Biochemist: Our target is a transcriptional regulator from Cyanobacteriota, a protein with an HTH-type FeoC domain, and the chain we have may be just one domain of it. The binder is a minibinder of 86 residues.
Target: MVLQELQSYLRQHHHASLSQLEQDLHIDVDVLRGMLDRLVRKERIRKTVGKKCGSCHSCAPETIEFYEWTGSKEN
Starting binder: SRITLRDVIDELLRIAREKEIVSQKGIDKLYDMADRLIEQNEGTGVKSEEKEDTIDAVYFEFAYLKSKGMTISADKLFEMAYLLQQ

Structure prediction before any mutation:
């Protein structure tokens, strides 16, 4: 199921941009944002946004929106 | 105007009894109902985190299926209804 796939991806990779999630999971960005917002509210992941992307002053939002898994235990 | 978890369960079962493969209209309706339930609960008083996992699983699945124009088996709807009742 999609919830498990999304959580497993983030648990394994620990950190991913929205664009990488779209590319690897084949889920549209707008749909992904809705799903990820739920997981952030449940404190399973953390969202960060890159401050003022360094190059060219224009970054597609999905390349600077990052998500980090916070709900798993790692040794 | 207000929707309950029972309403979602009942609709899952109703749609699952129609055909072995759920129609796109069924997917769209289930997505809308799950989305409304989540929006309603976020507004106030949601206490049970355990049911949120099951509701979120249902919502994510239908959001994905709807976005791709895909569908799902009726057996899966029966499974989801069972999980929501636990």
């Amino acid at each position: 199921m999609v919830l498990q796939e999304l959580q497993s991806y983030l648990r394994q990779h620990h950190h991913a941009s929205l664009s990488q999630l779209e590319q690897d999971l084949h889920i549209d960005v707008d749909v992904l944002r809705g799903m990820l917002d739920r997981l952030v509210r449940k404190e399973r992941i953390r969202k960060t946004v890159g401050k003022k992307c360094g190059s060219c002053h224009s970054c597609a939002p999905e390349t600077i929106e990052f998500y980090e898994w916070t709900g798993s235990k790692e040794n | 105007s207000r929707i309950t978890l029972r309403d979602v369960i009942d609709e899952l079962l109703r749609i699952a009894r129609e055909k072995e493969i759920v129609s796109q209209k069924g997917i769209d309706k289930l997505y809308d109902m799950a989305d409304r339930l989540i929006e309603q609960n976020e507004g106030t008083g949601v206490k049970s985190e355990e049911k949120e996992d099951t509701i979120d699983a249902v919502y994510f699945e239908f959001a994905y299926l709807k976005s791709k124009g895909m569908t799902i088996s009726a057996d899966k709807l029966f499974e989801m209804a069972y999980l929501l009742q636990q």
What does the site look like, and where do the verdicts on binding come from?

Structural biologist: The verdicts come from scoring the interfaces of predicted structures, so poses and outcomes alike are computed, not measured. The site has two characters. One part is greasy: the target's Met1, Val2, Leu3, Val31 and Met35. The other is strongly positive: its Arg38, Arg41, Lys42 and Arg44. The binder answers mostly with helix 3. There Phe60 sits on the target's Leu3, Met35, Arg38 and Leu39, while Asp53 and Asp56 form salt bridges with the basic residues. Glu42 on helix 2 adds more.

Biochemist: The first edit is I38A, on the binder's helix 2. Ile38 only grazes the target's Arg38. Is the binder improved by I38A?

Structural biologist: It appears not; predicted binding worsens. Ala38 gains a hydrogen bond from its own backbone to the target's Arg38, but that doesn't rescue the design. Perhaps the loss of greasy bulk matters more. The parent sequence keeps Ile38.

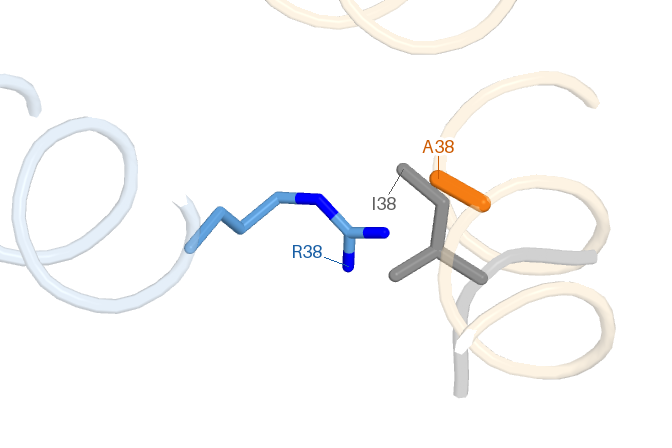
I38A beside the target's Arg38, with the old side chain in gray, the new one in orange and the target in blue. Dashes in these pictures mark polar contacts in a single prediction; the text follows the consensus of the predictions, so the two can differ.

Biochemist: Next is F60V, in the middle of helix 3. Phe60 covers the target's Leu3, Met35, Arg38 and Leu39. In the computational model, does F60V tighten or loosen the complex?

Structural biologist: It loosens the modelled complex, by a large margin. Val60 still touches the target's Leu3 and Met35 but no longer reaches Arg38 or Leu39. The binder's Tyr59 now rests on Arg38, while Ala57 lets go of Leu3. Valine is smaller and not aromatic, so it probably covers too little of the surface. Phe60 stays.

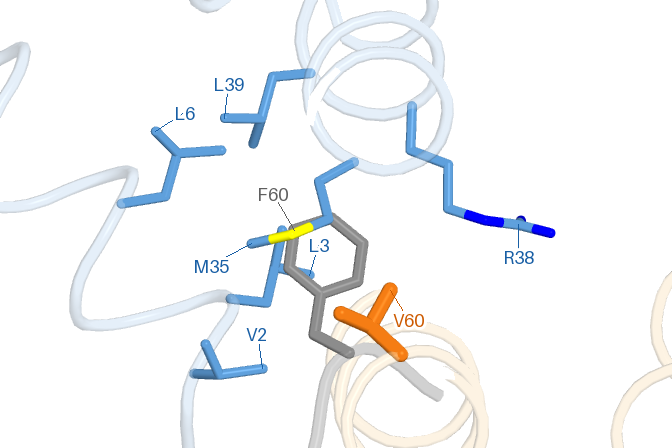
F60V with the target's Val2, Leu3, Leu6, Met35, Arg38 and Leu39.

Biochemist: Now E42M on helix 2. Glu42 forms salt bridges with the target's Arg38 and Arg41. Is predicted binding gained or reduced?

Structural biologist: Neither; the prediction is essentially unchanged. Met42 has no charge to offer and simply lies against the target's Arg41. The lost salt bridges seem to count for little in the prediction. The parent sequence keeps Glu42.

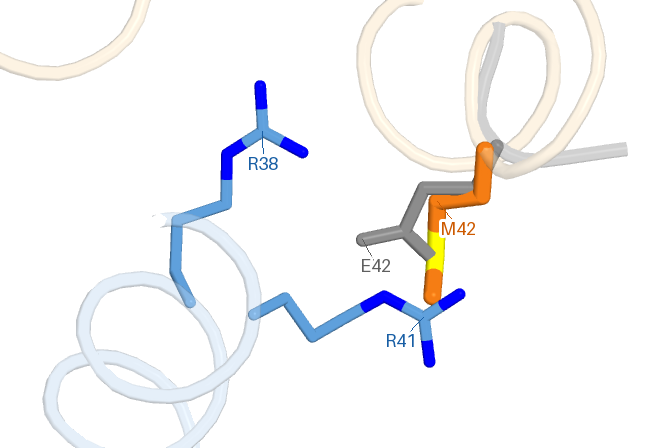
E42M with the target's Arg38 and Arg41.

Biochemist: Same position, smaller residue: E42A, again replacing those two salt bridges. Please excuse the basic question, but what does it do to affinity for the target?

Structural biologist: It leaves predicted affinity about where it was. Ala42 has no steady contact with the target at all. That suggests the rest of the interface can hold the modelled complex without help from this side chain. The edit isn't carried forward.

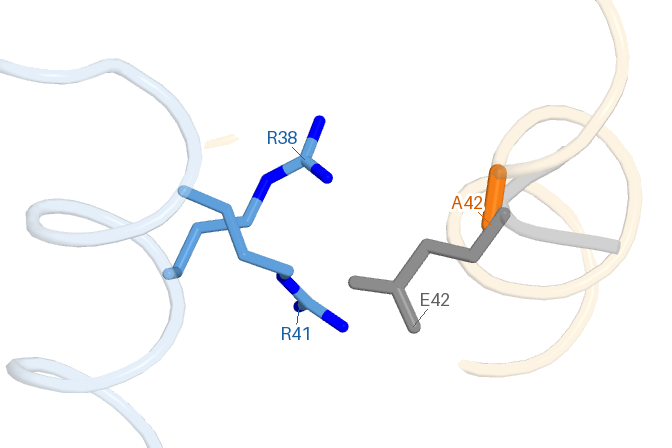
E42A with the target's Arg38 and Arg41.

Biochemist: Back to helix 3 for E61M. Glu61 lies against the target's Met1, and its side chain hydrogen-bonds to the backbone of the target's Val2. Up, down or flat?

Structural biologist: Down, and far down, in the prediction. The model no longer settles on a placement we can trust, so the new contacts can't be read. Methionine is greasy like its neighbor Met1, but it lacks glutamate's negative charge, which is a likely reason. Glu61 stays.

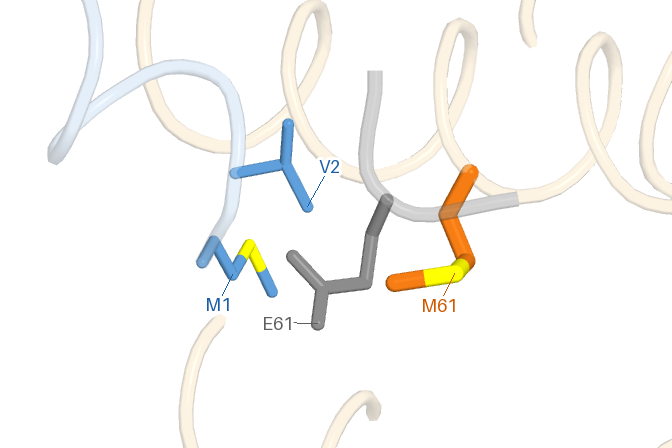
E61M with the target's Met1 and Val2.

Biochemist: The next edit is F60P, replacing the same Phe60 that covers Leu3, Met35, Arg38 and Leu39 on the target. Is the binder improved?

Structural biologist: It appears not; predicted binding worsens greatly. Again there is no reliable pose to read contacts from. Proline tends to disrupt helices and also lacks phenylalanine's aromatic bulk, and either could be to blame. The parent sequence is unchanged.

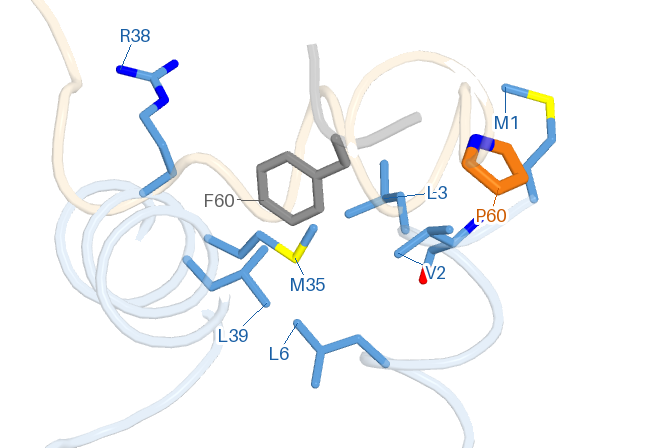
F60P laid onto the earlier design's pose, with the target's Met1, Val2, Leu3, Leu6, Met35, Arg38 and Leu39.

Biochemist: E61R comes next. Glu61 still has its contact with the target's Met1 and its hydrogen bond to Val2's backbone. Does arginine tighten or loosen the modelled complex?

Structural biologist: It loosens it severely, and the model can't place the binder with confidence. The edit swaps a negative charge for a positive one on a target surface already rich in arginine and lysine, so repulsion is a fair guess. Glu61 remains.

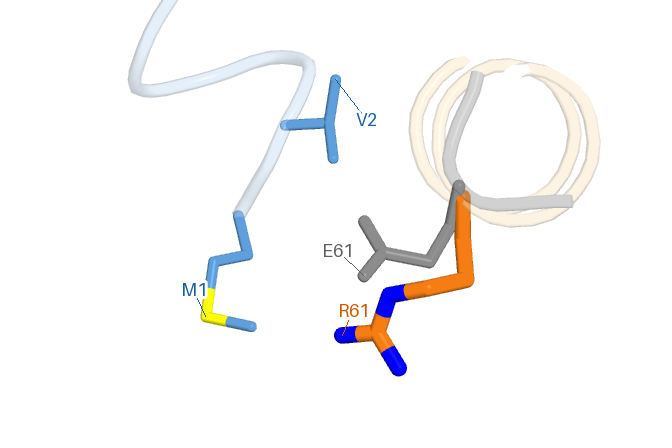
E61R with the target's Met1 and Val2.

Biochemist: And E61K, with the same two contacts at stake? Is predicted binding gained or reduced?

Structural biologist: Reduced, again by a large margin, and no dependable pose emerges. Lysine brings the same reversal of charge as arginine, so the same inference applies. The parent sequence stands.

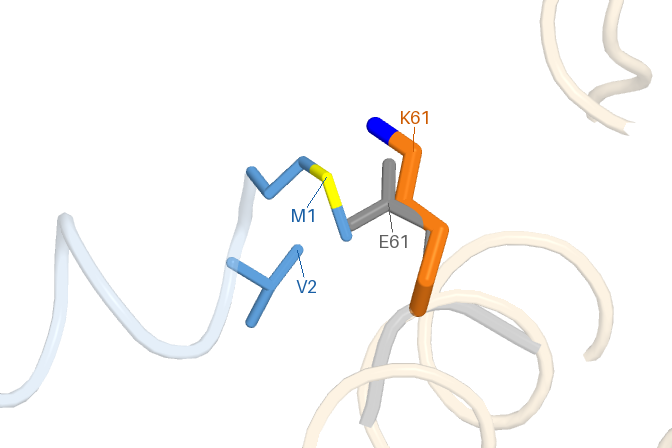
E61K laid onto the earlier design's pose, with the target's Met1 and Val2.

Biochemist: Let's return to helix 2 for E42Q, which replaces the glutamate that bridges the target's Arg38 and Arg41. What does that do to affinity?

Structural biologist: Predicted affinity stays about the same. Gln42 is close in size to glutamate but uncharged, and it only brushes the two arginines. As with methionine and alanine here, losing the charge costs little in the model. Glu42 is kept.

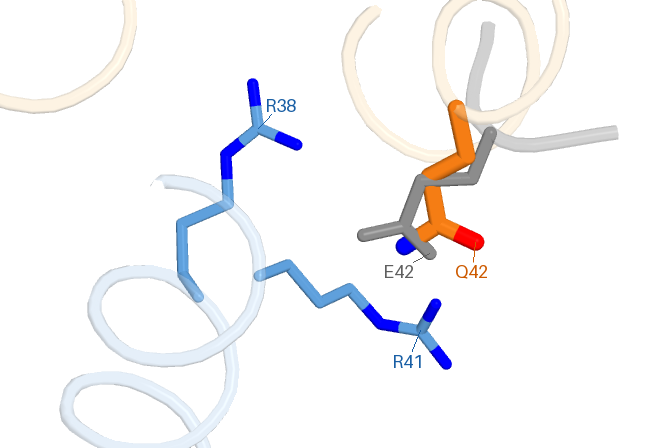
E42Q with the target's Arg38 and Arg41.

Biochemist: Now the equally gentle swap at the other glutamate, E61Q. Glu61 touches the target's Met1 and hydrogen-bonds to Val2's backbone. Up, down or flat?

Structural biologist: Down, by a large margin, in the prediction. Yet Gln61 keeps both contacts. Elsewhere, Phe60 gains the target's Gly34 and loses Leu39, Ala63 gains Val31, Ala57 loses Leu3, and Glu42 loses its salt bridge with Arg41. Those shifts don't clearly explain so big a drop. What glutamine lacks is the negative charge, so that is the likeliest cause. Glu61 stays.

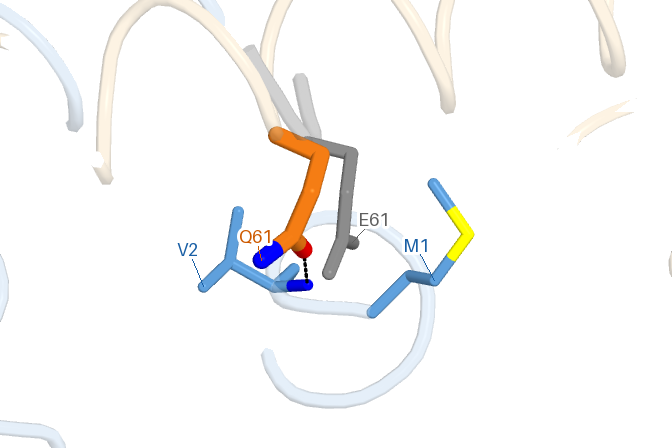
E61Q with the target's Met1 and Val2.

Biochemist: The next edit is F60L. Phe60 has Leu3, Met35, Arg38 and Leu39 of the target beneath it, and leucine is also greasy. Is the binder improved?

Structural biologist: It appears not; predicted binding is far worse. Leu60 holds on to the target's Leu3 and Met35 but loses Arg38 and Leu39, much as valine does. Ala57 picks up Met1, which isn't enough. Being greasy doesn't seem to suffice here; the aromatic ring's breadth probably matters. Phe60 stays.

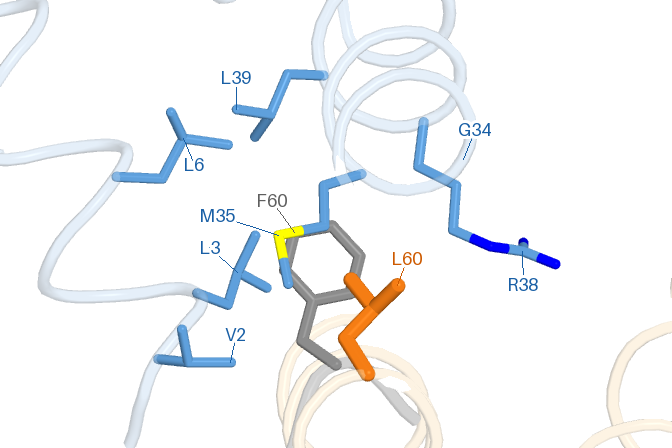
F60L with the target's Val2, Leu3, Leu6, Gly34, Met35, Arg38 and Leu39.

Biochemist: E39R is on helix 2, where Glu39 has no steady contact with the target. Does it tighten or loosen the modelled complex?

Structural biologist: It tightens it, by a clear step. Arg39 doesn't touch the target either. Elsewhere, the binder's Glu52 now lies against the target's Lys42, and Phe60 reaches Val2. Those small gains may contribute, but the contacts don't show how a change at position 39 brings them about. E39R is carried forward, so the parent sequence now has Arg39.

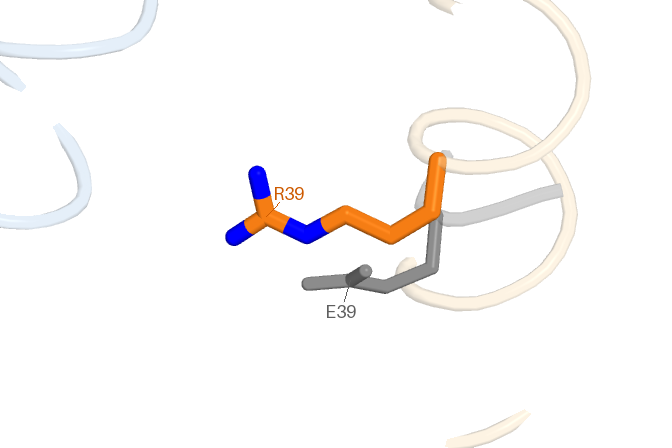
E39R, with no target residue close enough to be drawn.

Biochemist: On that new parent sequence, the edit is E61H. Glu61 still meets the target's Met1 and the backbone of Val2. Is predicted binding gained or reduced?

Structural biologist: Reduced, and heavily. His61 stays against Met1 but loses the hydrogen bond to Val2. Glu49 gains a salt bridge with the target's Arg44, while Glu42 loses its salt bridge with Arg38 and its packing on Arg41, and Ile38 also leaves Arg38. Histidine doesn't supply glutamate's negative charge, which again fits the drop. The edit is dropped.

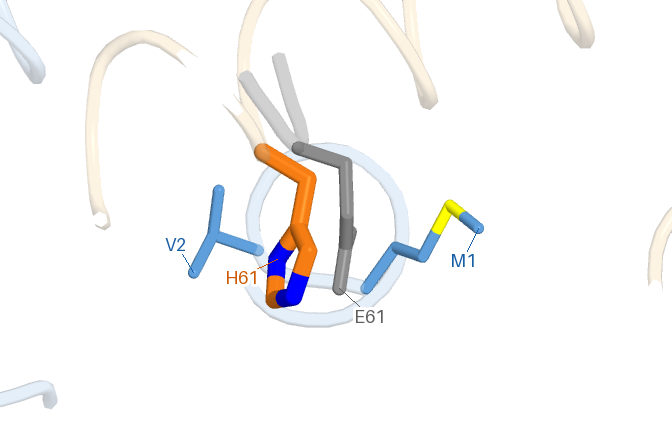
E61H with the target's Met1 and Val2.

Biochemist: E61S puts a small polar residue in place of that same glutamate and its two contacts. What does it do to affinity?

Structural biologist: It lowers predicted affinity a great deal, and the model offers no trustworthy pose. Serine is polar but short and uncharged, so it probably can't replace glutamate. Glu61 stays.

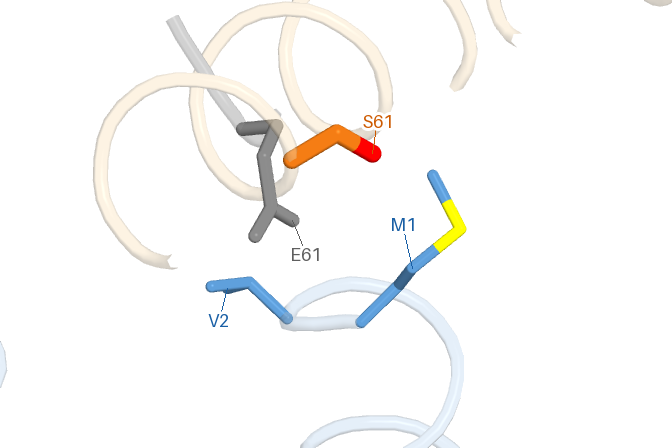
E61S laid onto the earlier design's pose, with the target's Met1 and Val2.

Biochemist: E49D is a milder edit, at the start of helix 3. Glu49 has no steady contact with the target in the parent sequence. Up, down or flat?

Structural biologist: Flat, in the prediction. Asp49 makes no steady contact either. Glu42 no longer packs on the target's Arg41, nor Glu52 on Lys42, with no visible penalty. The charge is the same and only the length differs, which fits a neutral result. Glu49 is kept.

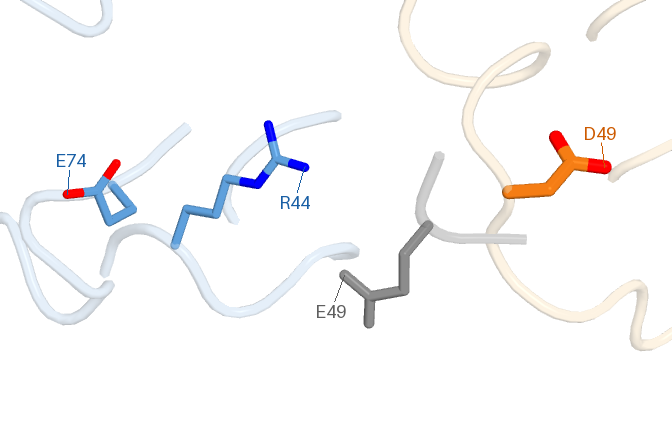
E49D with the target's Arg44 and Glu74.

Biochemist: D75E, on helix 4, is the reverse kind of swap, making the side chain longer. Asp75 has no steady contact with the target. Is the binder improved?

Structural biologist: It appears so; binding is predicted to be clearly better. Glu75 itself still touches nothing on the target. Elsewhere, Ala57 gains Met1, Phe60 gains Gly34, and Ser67 hydrogen-bonds to the target's Asp28. Against that, Ile38 leaves Arg38, Glu42 no longer packs on Arg41, and Glu52 loses a salt bridge with Arg38. The contacts don't say why this distant edit helps. It is carried forward, so the parent sequence now has Arg39 and Glu75.

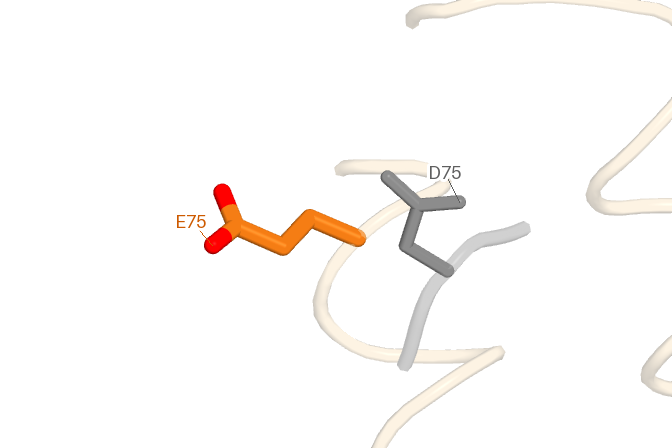
D75E, with no target residue close enough to be drawn.

Biochemist: D28I concerns the binder's own Asp28, on helix 2, not the target's Asp28. It has no steady contact with the target. Does the edit tighten or loosen the modelled complex?

Structural biologist: It loosens it greatly. Ile28 makes no steady contact either, but Ser67 loses its hydrogen bond to the target's Asp28, Glu42 its salt bridge with Arg41, and Glu52 its packing on Lys42. Replacing a charged residue with a greasy one may disturb the binder itself, though the contacts can't confirm that. The binder keeps Asp28.

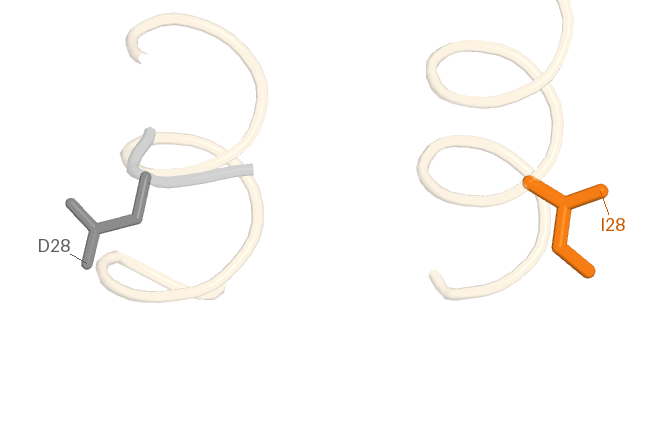
D28I, with the old binder laid onto the new pose and no target residue close enough to be drawn.

Biochemist: Y31R is also on helix 2, and Tyr31 has no steady contact with the target. Is predicted binding gained or reduced?

Structural biologist: Reduced, by a large margin. Arg31 doesn't touch the target. The binder's Ile3 gains the target's Arg38, while Glu42 loses its salt bridge with Arg41. Trading an aromatic ring for a positive charge may upset the binder's own packing, but that is a guess. Tyr31 stays.

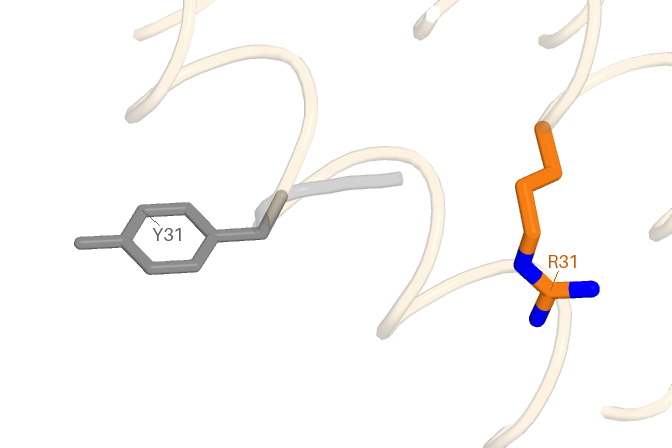
Y31R, with the old binder laid onto the new pose and no target residue close enough to be drawn.

Biochemist: So which design finishes on top?

Structural biologist: The one with E39R/D75E, predicted to bind far better than the starting binder.
Final binder: SRITLRDVIDELLRIAREKEIVSQKGIDKLYDMADRLIRQNEGTGVKSEEKEDTIDAVYFEFAYLKSKGMTISAEKLFEMAYLLQQ

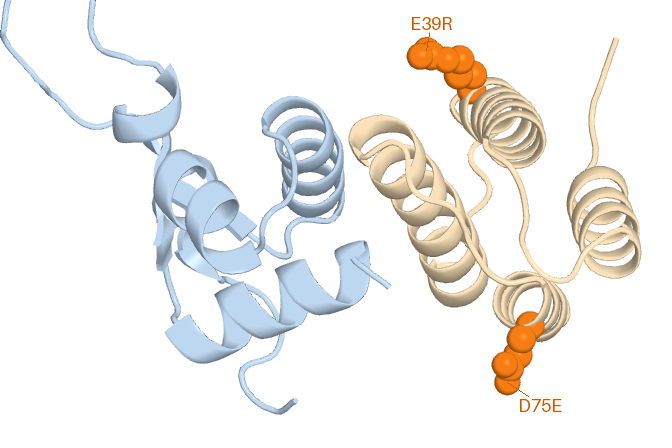
The whole final complex, with the target in pale blue, the binder in pale orange and the side chains that differ from the start as orange spheres.

Biochemist: What does this target want from a binder, then?

Structural biologist: The predictions favor a helix 3 that is greasy in the middle and acidic around it. Position 60 needs a broad aromatic side chain: Phe60 covers the target's Leu3, Gly34, Met35 and Arg38, and valine, leucine and proline all fare far worse. Position 61 needs glutamate. Methionine, arginine, lysine, glutamine, histidine and serine all fail badly there, and glutamine does so with both contacts intact, so the negative charge itself seems to matter.

Around them, Asp53 and Asp56 form salt bridges with the target's basic residues, Tyr64 lies on Val2 and Ile27, and Lys68 holds the backbone of His26. Those roles look sensible, but no edit tests them.

Position 42 is forgiving: Glu42 bridges Arg38 and Arg41, yet methionine, alanine and glutamine do about as well. A visible salt bridge isn't always a vital one. Next to it, Ile38 is better left unshortened.

Finally, look beyond the contacts. E39R and D75E each help without touching the target, while D28I and Y31R do great harm from equally remote positions, for reasons the contacts leave open. What to avoid, then, is shrinking Phe60, giving up the charge of Glu61, or assuming that a residue away from the interface is free to change.